The target is a PPC domain-containing protein from Bacillus cereus.

Target sequence: MSTQKGNPQEKGRNQDQEPNQNVEEASILTFPAQIKGSLVGDDSLDVYKVTVNEPKNLHIAVQNENKIGMTWVLHHESDLQQYVAYGKEQGDSIIESYQAKPGTYYLYVYKYTNQNGTYQLSVN

Starting nanobody, numbered sequentially along the chain: QVKLEESGGGSVQAGGSLRLSCAASGHSSSLYSMGWFRQVPGKEREGVARIVTGLGNTWYADSVRDRFTISQDNAKNTVYLQMNSLKLEDTAIYYCTLEAYNLGRPIQRLDVWGQGTQVTVSS

Predicted structure:
Amino acid sequence: MSTQKGNPQEKGRNQDQEPNQNVEEASILTFPAQIKGSLVGDDSLDVYKVTVNEPKNLHIAVQNENKIGMTWVLHHESDLQQYVAYGKEQGDSIIESYQAKPGTYYLYVYKYTNQNGTYQLSVN
Amino acid sequence: QVKLEESGGGSVQAGGSLRLSCAASGHSSSLYSMGWFRQVPGKEREGVARIVTGLGNTWYADSVRDRFTISQDNAKNTVYLQMNSLKLEDTAIYYCTLEAYNLGRPIQRLDVWGQGTQVTVSS
Repeated sequence: MSTQKGNPQEKGRNQDQEPNQNVEEASILTFPAQIKGSLVGDDSLDVYKVTVNEPKNLHIAVQNENKIGMTWVLHHESDLQQYVAYGKEQGDSIIESYQAKPGTYYLYVYKYTNQNGTYQLSVN
Repeated sequence: QVKLEESGGGSVQAGGSLRLSCAASGHSSSLYSMGWFRQVPGKEREGVARIVTGLGNTWYADSVRDRFTISQDNAKNTVYLQMNSLKLEDTAIYYCTLEAYNLGRPIQRLDVWGQGTQVTVSS
């Protein structure tokens, strides 16, 4: 069985330790958020939990620092199969705003190639 | 359960064109990508092109950029690789692949590979 793997030489990188395969282990964001993340090897998906307490226009930007194939999607917790927003490419930035109602959301940042890279995530 | 039906490929002279197709069945994830890796016997597999199906984001290896185009027909869950200006170095086995995340609890990752399609470019 072959897997899509990144470059195994990306060691020591642990800014967002163990964003993993489970939403209950998602990194929790507090506003405003600025986070450095990485997508290396089998770590092809970082998951962030976003809690909105009052109606808010969320501004989400990912800076693609190594020009890898990556994007993000945002889901409301009530439907983890259909996104409510996704990032649109503007150069090395992957940006979108979303008018969020109060609730819990999951932000998935993932790579769709076997390249490795880092990114800067801002959520305001 | 997830199946990839590959078609296309064959032999062509350098400078010619081929089109690969790959149809996916048996999955319904909203977050997935499809594309091709290729392998020359005795060498490691290398990524060729990928598309995030639905969203449409694409990626190409530098060696094929501007010569190959990946596209999708979401109604048929099918992706296509149009390969133009083929070179001897493009000779390889081309594998369609699908990577999907079922974003439930827990998140499940699928990584599916086709059987491969030979592409041969001759002078």

All structures and binding outcomes here come from computation, and none has been measured.

With L103F+D111Y installed, the nanobody is predicted to be a superior binder. In CDR3, L103 rests against target H75 and Y108, and the larger phenylalanine keeps both while also reaching target L45 and L80. Binder position 111, also in CDR3, makes no lasting contact as either residue. Fuller coverage of a largely nonpolar patch by F103 is the likely explanation, though the paired edits cannot be separated. Both carry forward in the new incumbent.

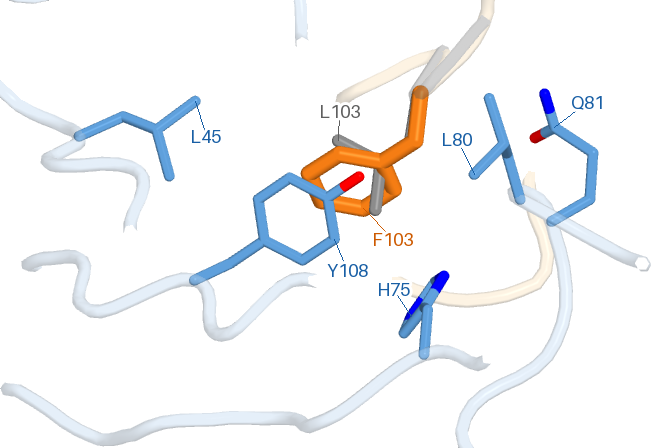
Binder edit L103F beside target L45, H75, L80 and Y108, with the old side chain gray, the new one orange and target residues blue. These views use one predicted model apiece and draw its polar contacts as dashes; a bond that most other predictions lack is treated as absent in the text.

The N57K+E99D variant's predicted affinity stays about level with the incumbent's. In CDR2, N57 hydrogen bonds to target E89 and leans on Y112. Lysine instead forms a salt bridge with target E89, bonds to the G87 backbone and touches T71. In CDR3, E99 only grazes target S44, K111 and Y112, and the shorter aspartate has no persistent partner. This looks like an even exchange of interactions, and neither edit is kept.

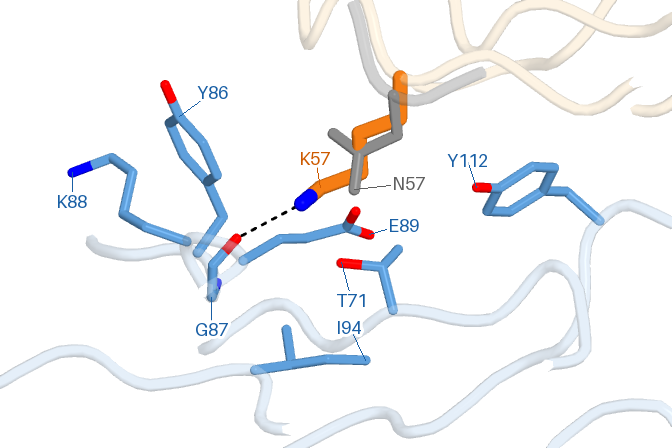
Binder edit N57K with target T71, G87, E89 and Y112.

With L55W+I107T in place, modelled binding is far weaker than for the incumbent. In CDR2, tryptophan keeps L55's contacts with target Y83 and Y86 and adds T71 and V73. In CDR3, threonine gives up I107's packing against target Q21, V23 and L45, along with its backbone hydrogen bond to Q21. The nanobody shifts on the target, and its N57 trades a hydrogen bond with target E89 for one with T71. Extra bulk at 55, lost nonpolar contact at 107 or both could be responsible. The incumbent stays.

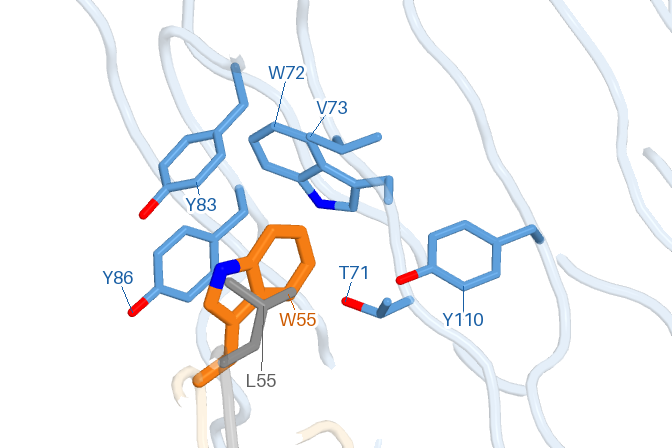
Binder edit L55W among target T71, V73, Y83 and Y86.

Relative to the incumbent, G54N is predicted to leave complex formation essentially unaffected. Neither glycine nor asparagine at this CDR2 position engages the target consistently, which probably explains the indifference. The edit is not carried forward.

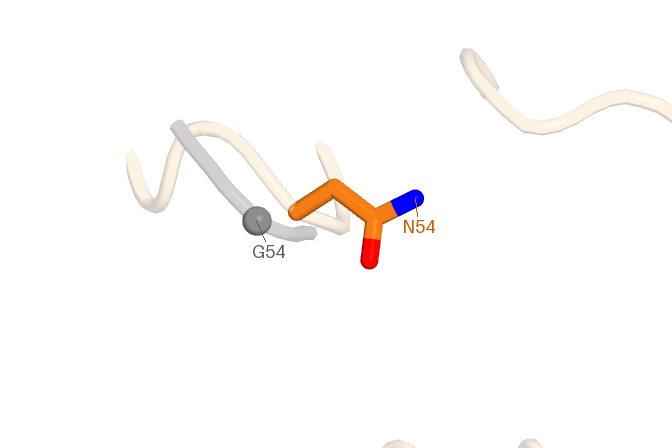
Binder edit G54N, with no target residue near enough to draw.

With L31M installed, the design is expected to be an inferior binder. L31 in CDR1 lies against target V73 and Y110, whereas methionine holds only V73. Elsewhere, hydrogen bonds from binder N57 to target E89 and from binder W59 to target Q115 disappear, although these binder residues pick up target T71 and I68, respectively. Branched leucine may seat the loop better than flexible methionine does, and L31 stays.

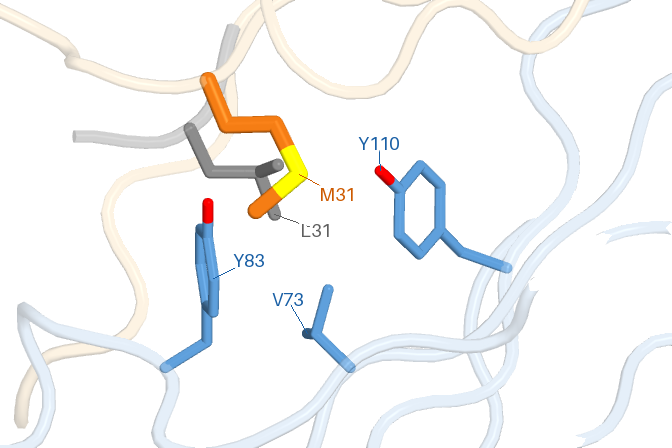
Binder edit L31M near target V73, Y83 and Y110.

The S33V variant's computed affinity falls below the incumbent's. S33 in CDR1 only brushes target Y112, and valine makes fuller contact with that ring. However, binder R50 stops packing against target Y112 and T113, and the binder's framework residue F37 loses target N114. The branched side chain may gain its contact at its neighbors' expense, and the edit is dropped.

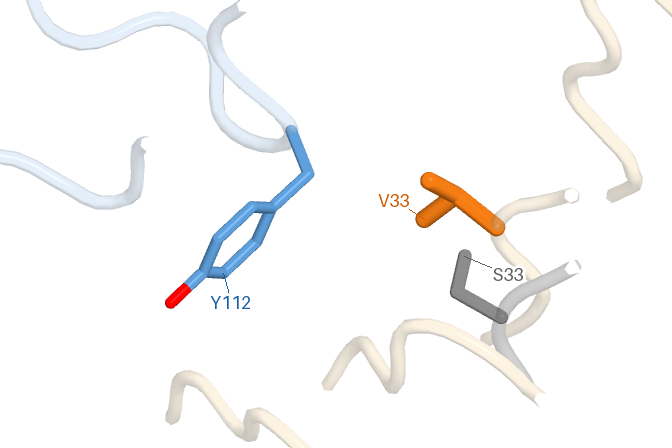
Binder edit S33V next to target Y112.

With N102D in place, predicted binding is about the same as for the incumbent. Both side chains at this CDR3 position hydrogen bond to target Q81, so similar shape seems to be enough despite the added charge. Contacts with target L80 and V23 slip elsewhere, while binder N57 gains a hydrogen bond to target T71. The incumbent keeps N102.

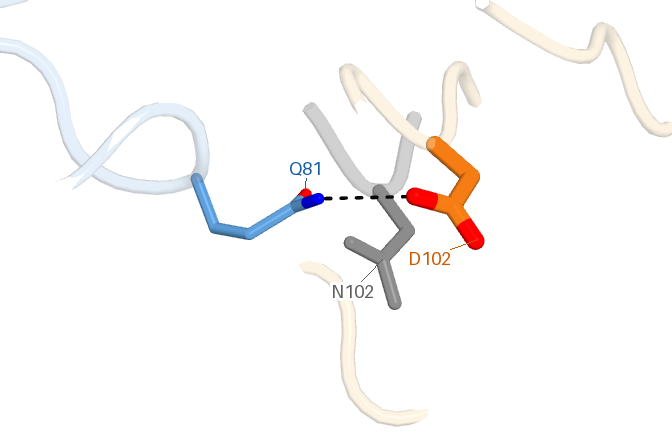
Binder edit N102D next to target Q81.

Relative to the incumbent, F103V+R105M is predicted to strongly disfavor complex formation. Valine still touches target L80 and Y108 but no longer reaches L45 or H75. R105, also in CDR3, lies against target V23 and forms a salt bridge with E24, and neutral methionine does neither. Nearby, binder N102 and I107 lose their hydrogen bonds to target Q81 and Q21, respectively. The loop appears to loosen broadly, though the loss cannot be assigned to one edit. Both are discarded.

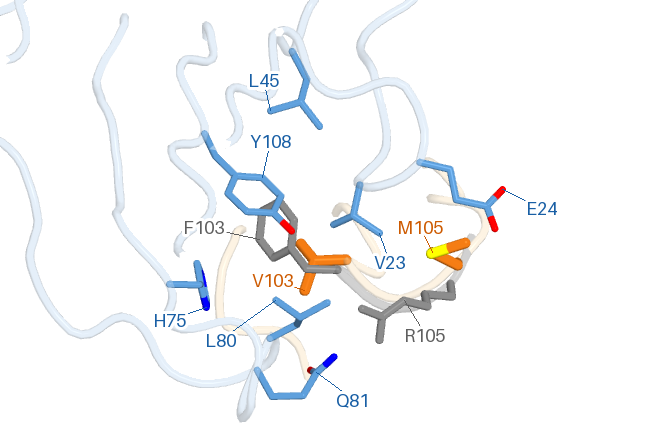
Binder edits F103V+R105M with target V23, E24, L45, H75, L80 and Y108.

With Y32T installed, the model gives a better binder than the incumbent. This CDR1 position has no stable contact with the target before or after. Elsewhere, binder W59 gains contact with target Y112, while binder S30 and N102 lose hydrogen bonds to target Q81. These changes do not clearly explain the gain, though an indirect effect on loop shape is possible. Y32T joins L103F+D111Y in the new incumbent.

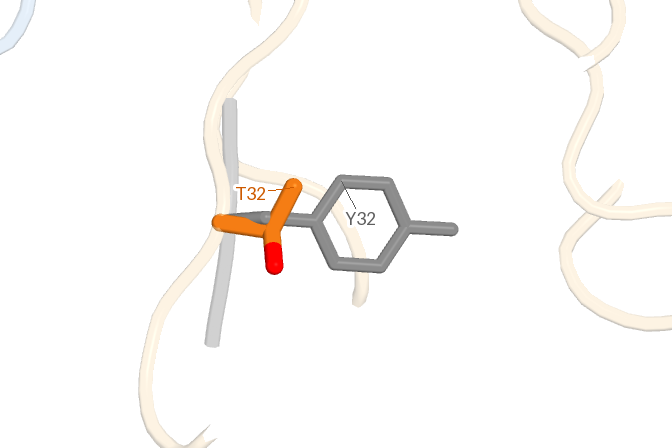
Binder edit Y32T, with no target residue close enough to show.

The F103T variant's predicted affinity decreases. In the current incumbent, F103 sits against target L45, V73, H75 and Y108. Threonine retains only Y108 from that set and adds a hydrogen bond to the target's L80 backbone, while binder W59 loses target G69 and Y112. The new polar bond apparently cannot replace the ring's broad coverage, so F103 stays.

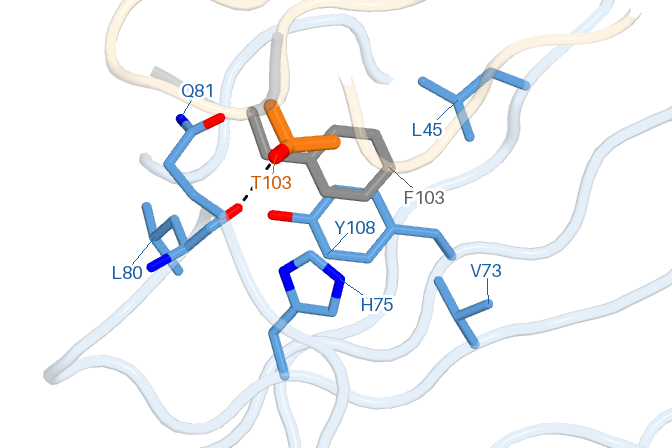
Binder edit F103T among target L45, V73, H75, L80 and Y108.

With L55D in place, computed binding is much weaker than for the incumbent. Leucine contacts target Y83 and Y86, but aspartate keeps only Y86. Binder S33 and E99 also lose their hydrogen bonds to target Y110, and binder N57 comes away from target Y112. A carboxylate is costly to remove from water and probably suits this aromatic surface poorly. The edit is rejected.

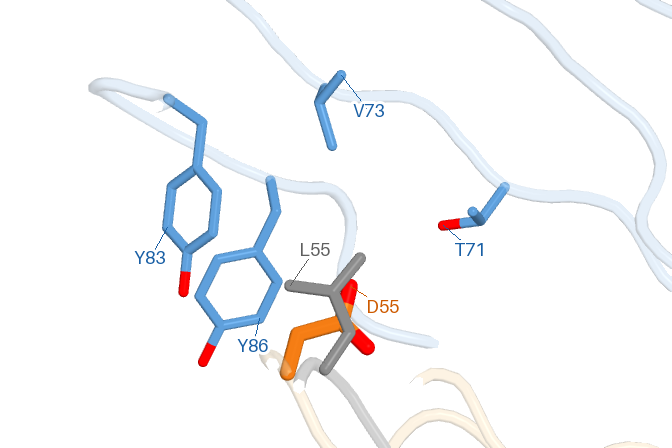
Binder edit L55D among target T71, V73, Y83 and Y86.

Relative to the incumbent, L31F seems in the model to disfavor complex formation. L31 now touches only target Y110, and phenylalanine adds T71 and V73. Yet the hydrogen bonds from binder S33 and E99 to target Y110 vanish. Taken with the methionine result, this suggests that leucine's shape matters more here than reaching additional residues. L31 is retained.

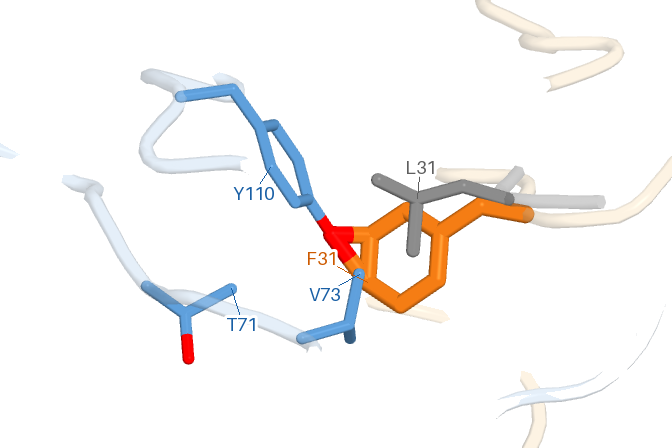
Binder edit L31F near target T71, V73 and Y110.

With R50S+N57T installed, the design is predicted to be a far inferior binder. In the incumbent's CDR2, R50 and N57 both lie against target Y112, with R50 hydrogen bonding to its backbone and N57 to target E89. The variant cannot be placed reliably on the target, so its contacts are unknown. Smaller side chains plausibly remove support around target Y112, but neither edit is tested alone. The incumbent stands.

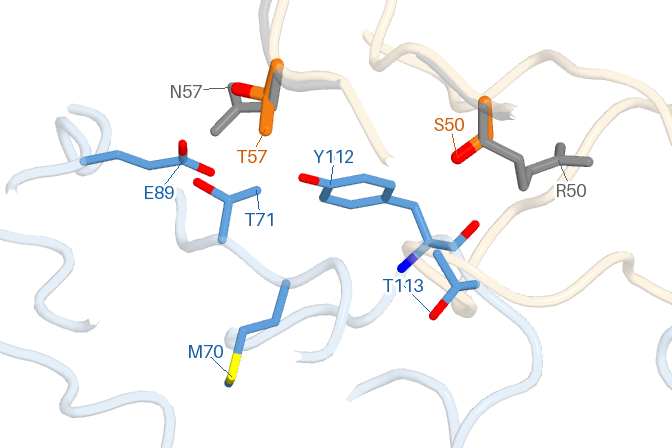
Binder edits R50S+N57T, with the variant overlaid on the incumbent's pose, beside target T71, E89, Y112 and T113.

The Y101F variant's modelled affinity is roughly maintained. Y101 in CDR3 hydrogen bonds to target S44 and sets its ring against L45 and Y110. Phenylalanine loses the bond but keeps the ring contacts, and binder S30, N102 and F103 gain hydrogen bonds to target Q81. The hydroxyl seems dispensable, or its loss is offset. With no clear gain, Y101 stays.

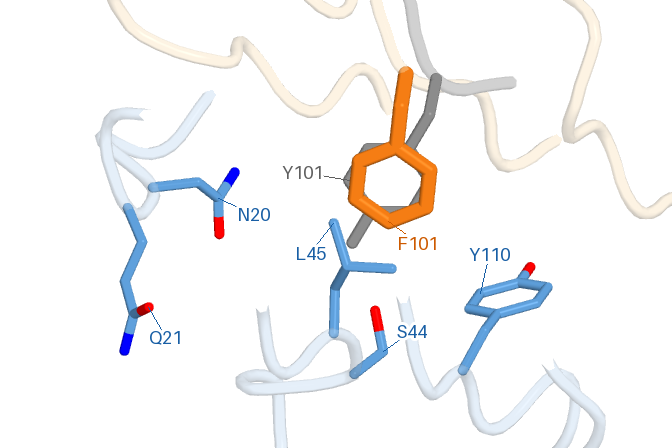
Binder edit Y101F with target Q21, S44, L45 and Y110.

With L31M+Y101V in place, binding is expected to be weaker than for the incumbent. Methionine this time keeps target Y110 and adds V73. Valine loses Y101's contacts with target S44 and L45 and only skims Y110. The nanobody settles differently, and its I107 no longer rests against target Q21. Losing the ring is a plausible cause, but L31M alone is unfavorable in an earlier design, so either edit could contribute. Neither is kept.

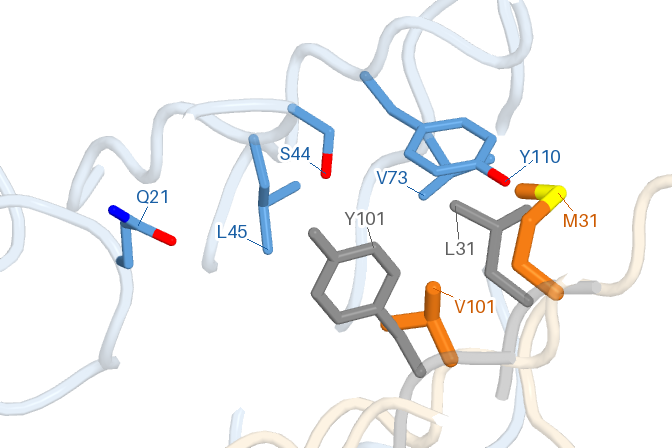
Binder edits L31M+Y101V with target Q21, S44, L45, V73 and Y110.

Relative to the incumbent, F103S is predicted to disfavor complex formation sharply. Serine bonds to the backbone of target L80 and touches L80 and Y108, but gives up L45, V73 and H75. Target Y110 also loses its hydrogen bonds with binder S33 and E99 and its packing with binder Y101. As with threonine, a small polar group seems unable to fill the ring's place, and the incumbent is unchanged.

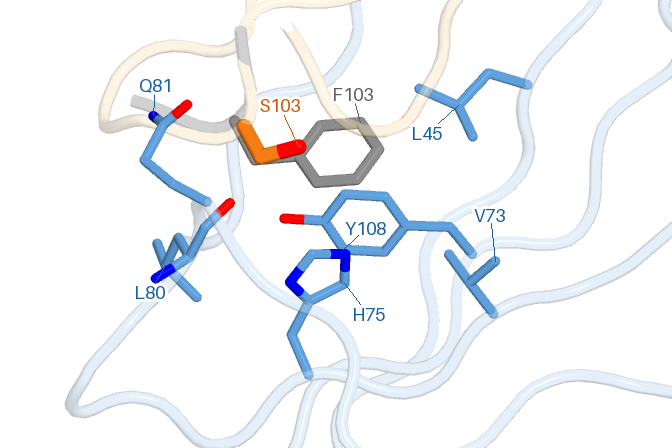
Binder edit F103S among target L45, V73, H75, L80 and Y108.

The best design overall is Y32T+L103F+D111Y, which is predicted to bind far better than the starting nanobody and has a confidently modelled interface.

Its sequence: QVKLEESGGGSVQAGGSLRLSCAASGHSSSLTSMGWFRQVPGKEREGVARIVTGLGNTWYADSVRDRFTISQDNAKNTVYLQMNSLKLEDTAIYYCTLEAYNFGRPIQRLYVWGQGTQVTVSS

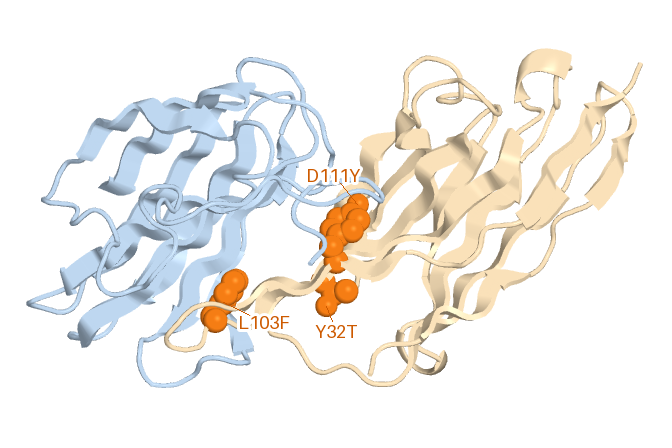
The whole final complex, with the target pale blue, the binder pale orange and side chains that differ from the start as orange spheres.

For this target, the predictions favor a binder whose CDR3 covers nonpolar surface with aromatic rings. The clearest preference is for phenylalanine at 103, against target L45, V73, H75 and Y108. Binder position 101 accepts tyrosine or phenylalanine against target L45 and Y110. Binder R105 and I107, near target V23, look worth keeping, although each is changed only alongside another edit.

In the other loops, the predictions favor leucine at 31 against target Y110 and leucine at 55 against target Y83 and Y86. They also favor a small serine at 33, which joins binder E99 in hydrogen bonding to target Y110, and threonine over tyrosine at 32, for reasons the contacts leave unclear. Binder R50 and N57 are best kept together around target Y112, where the untested binder residues V52 and W59 also sit.

The models argue against small polar residues at binder position 103, a negative charge at 55, methionine or phenylalanine at 31, and valine at 33. An edit that adds a local contact can still lower predicted affinity, so check what it does to the interactions around target Y110 and Y112.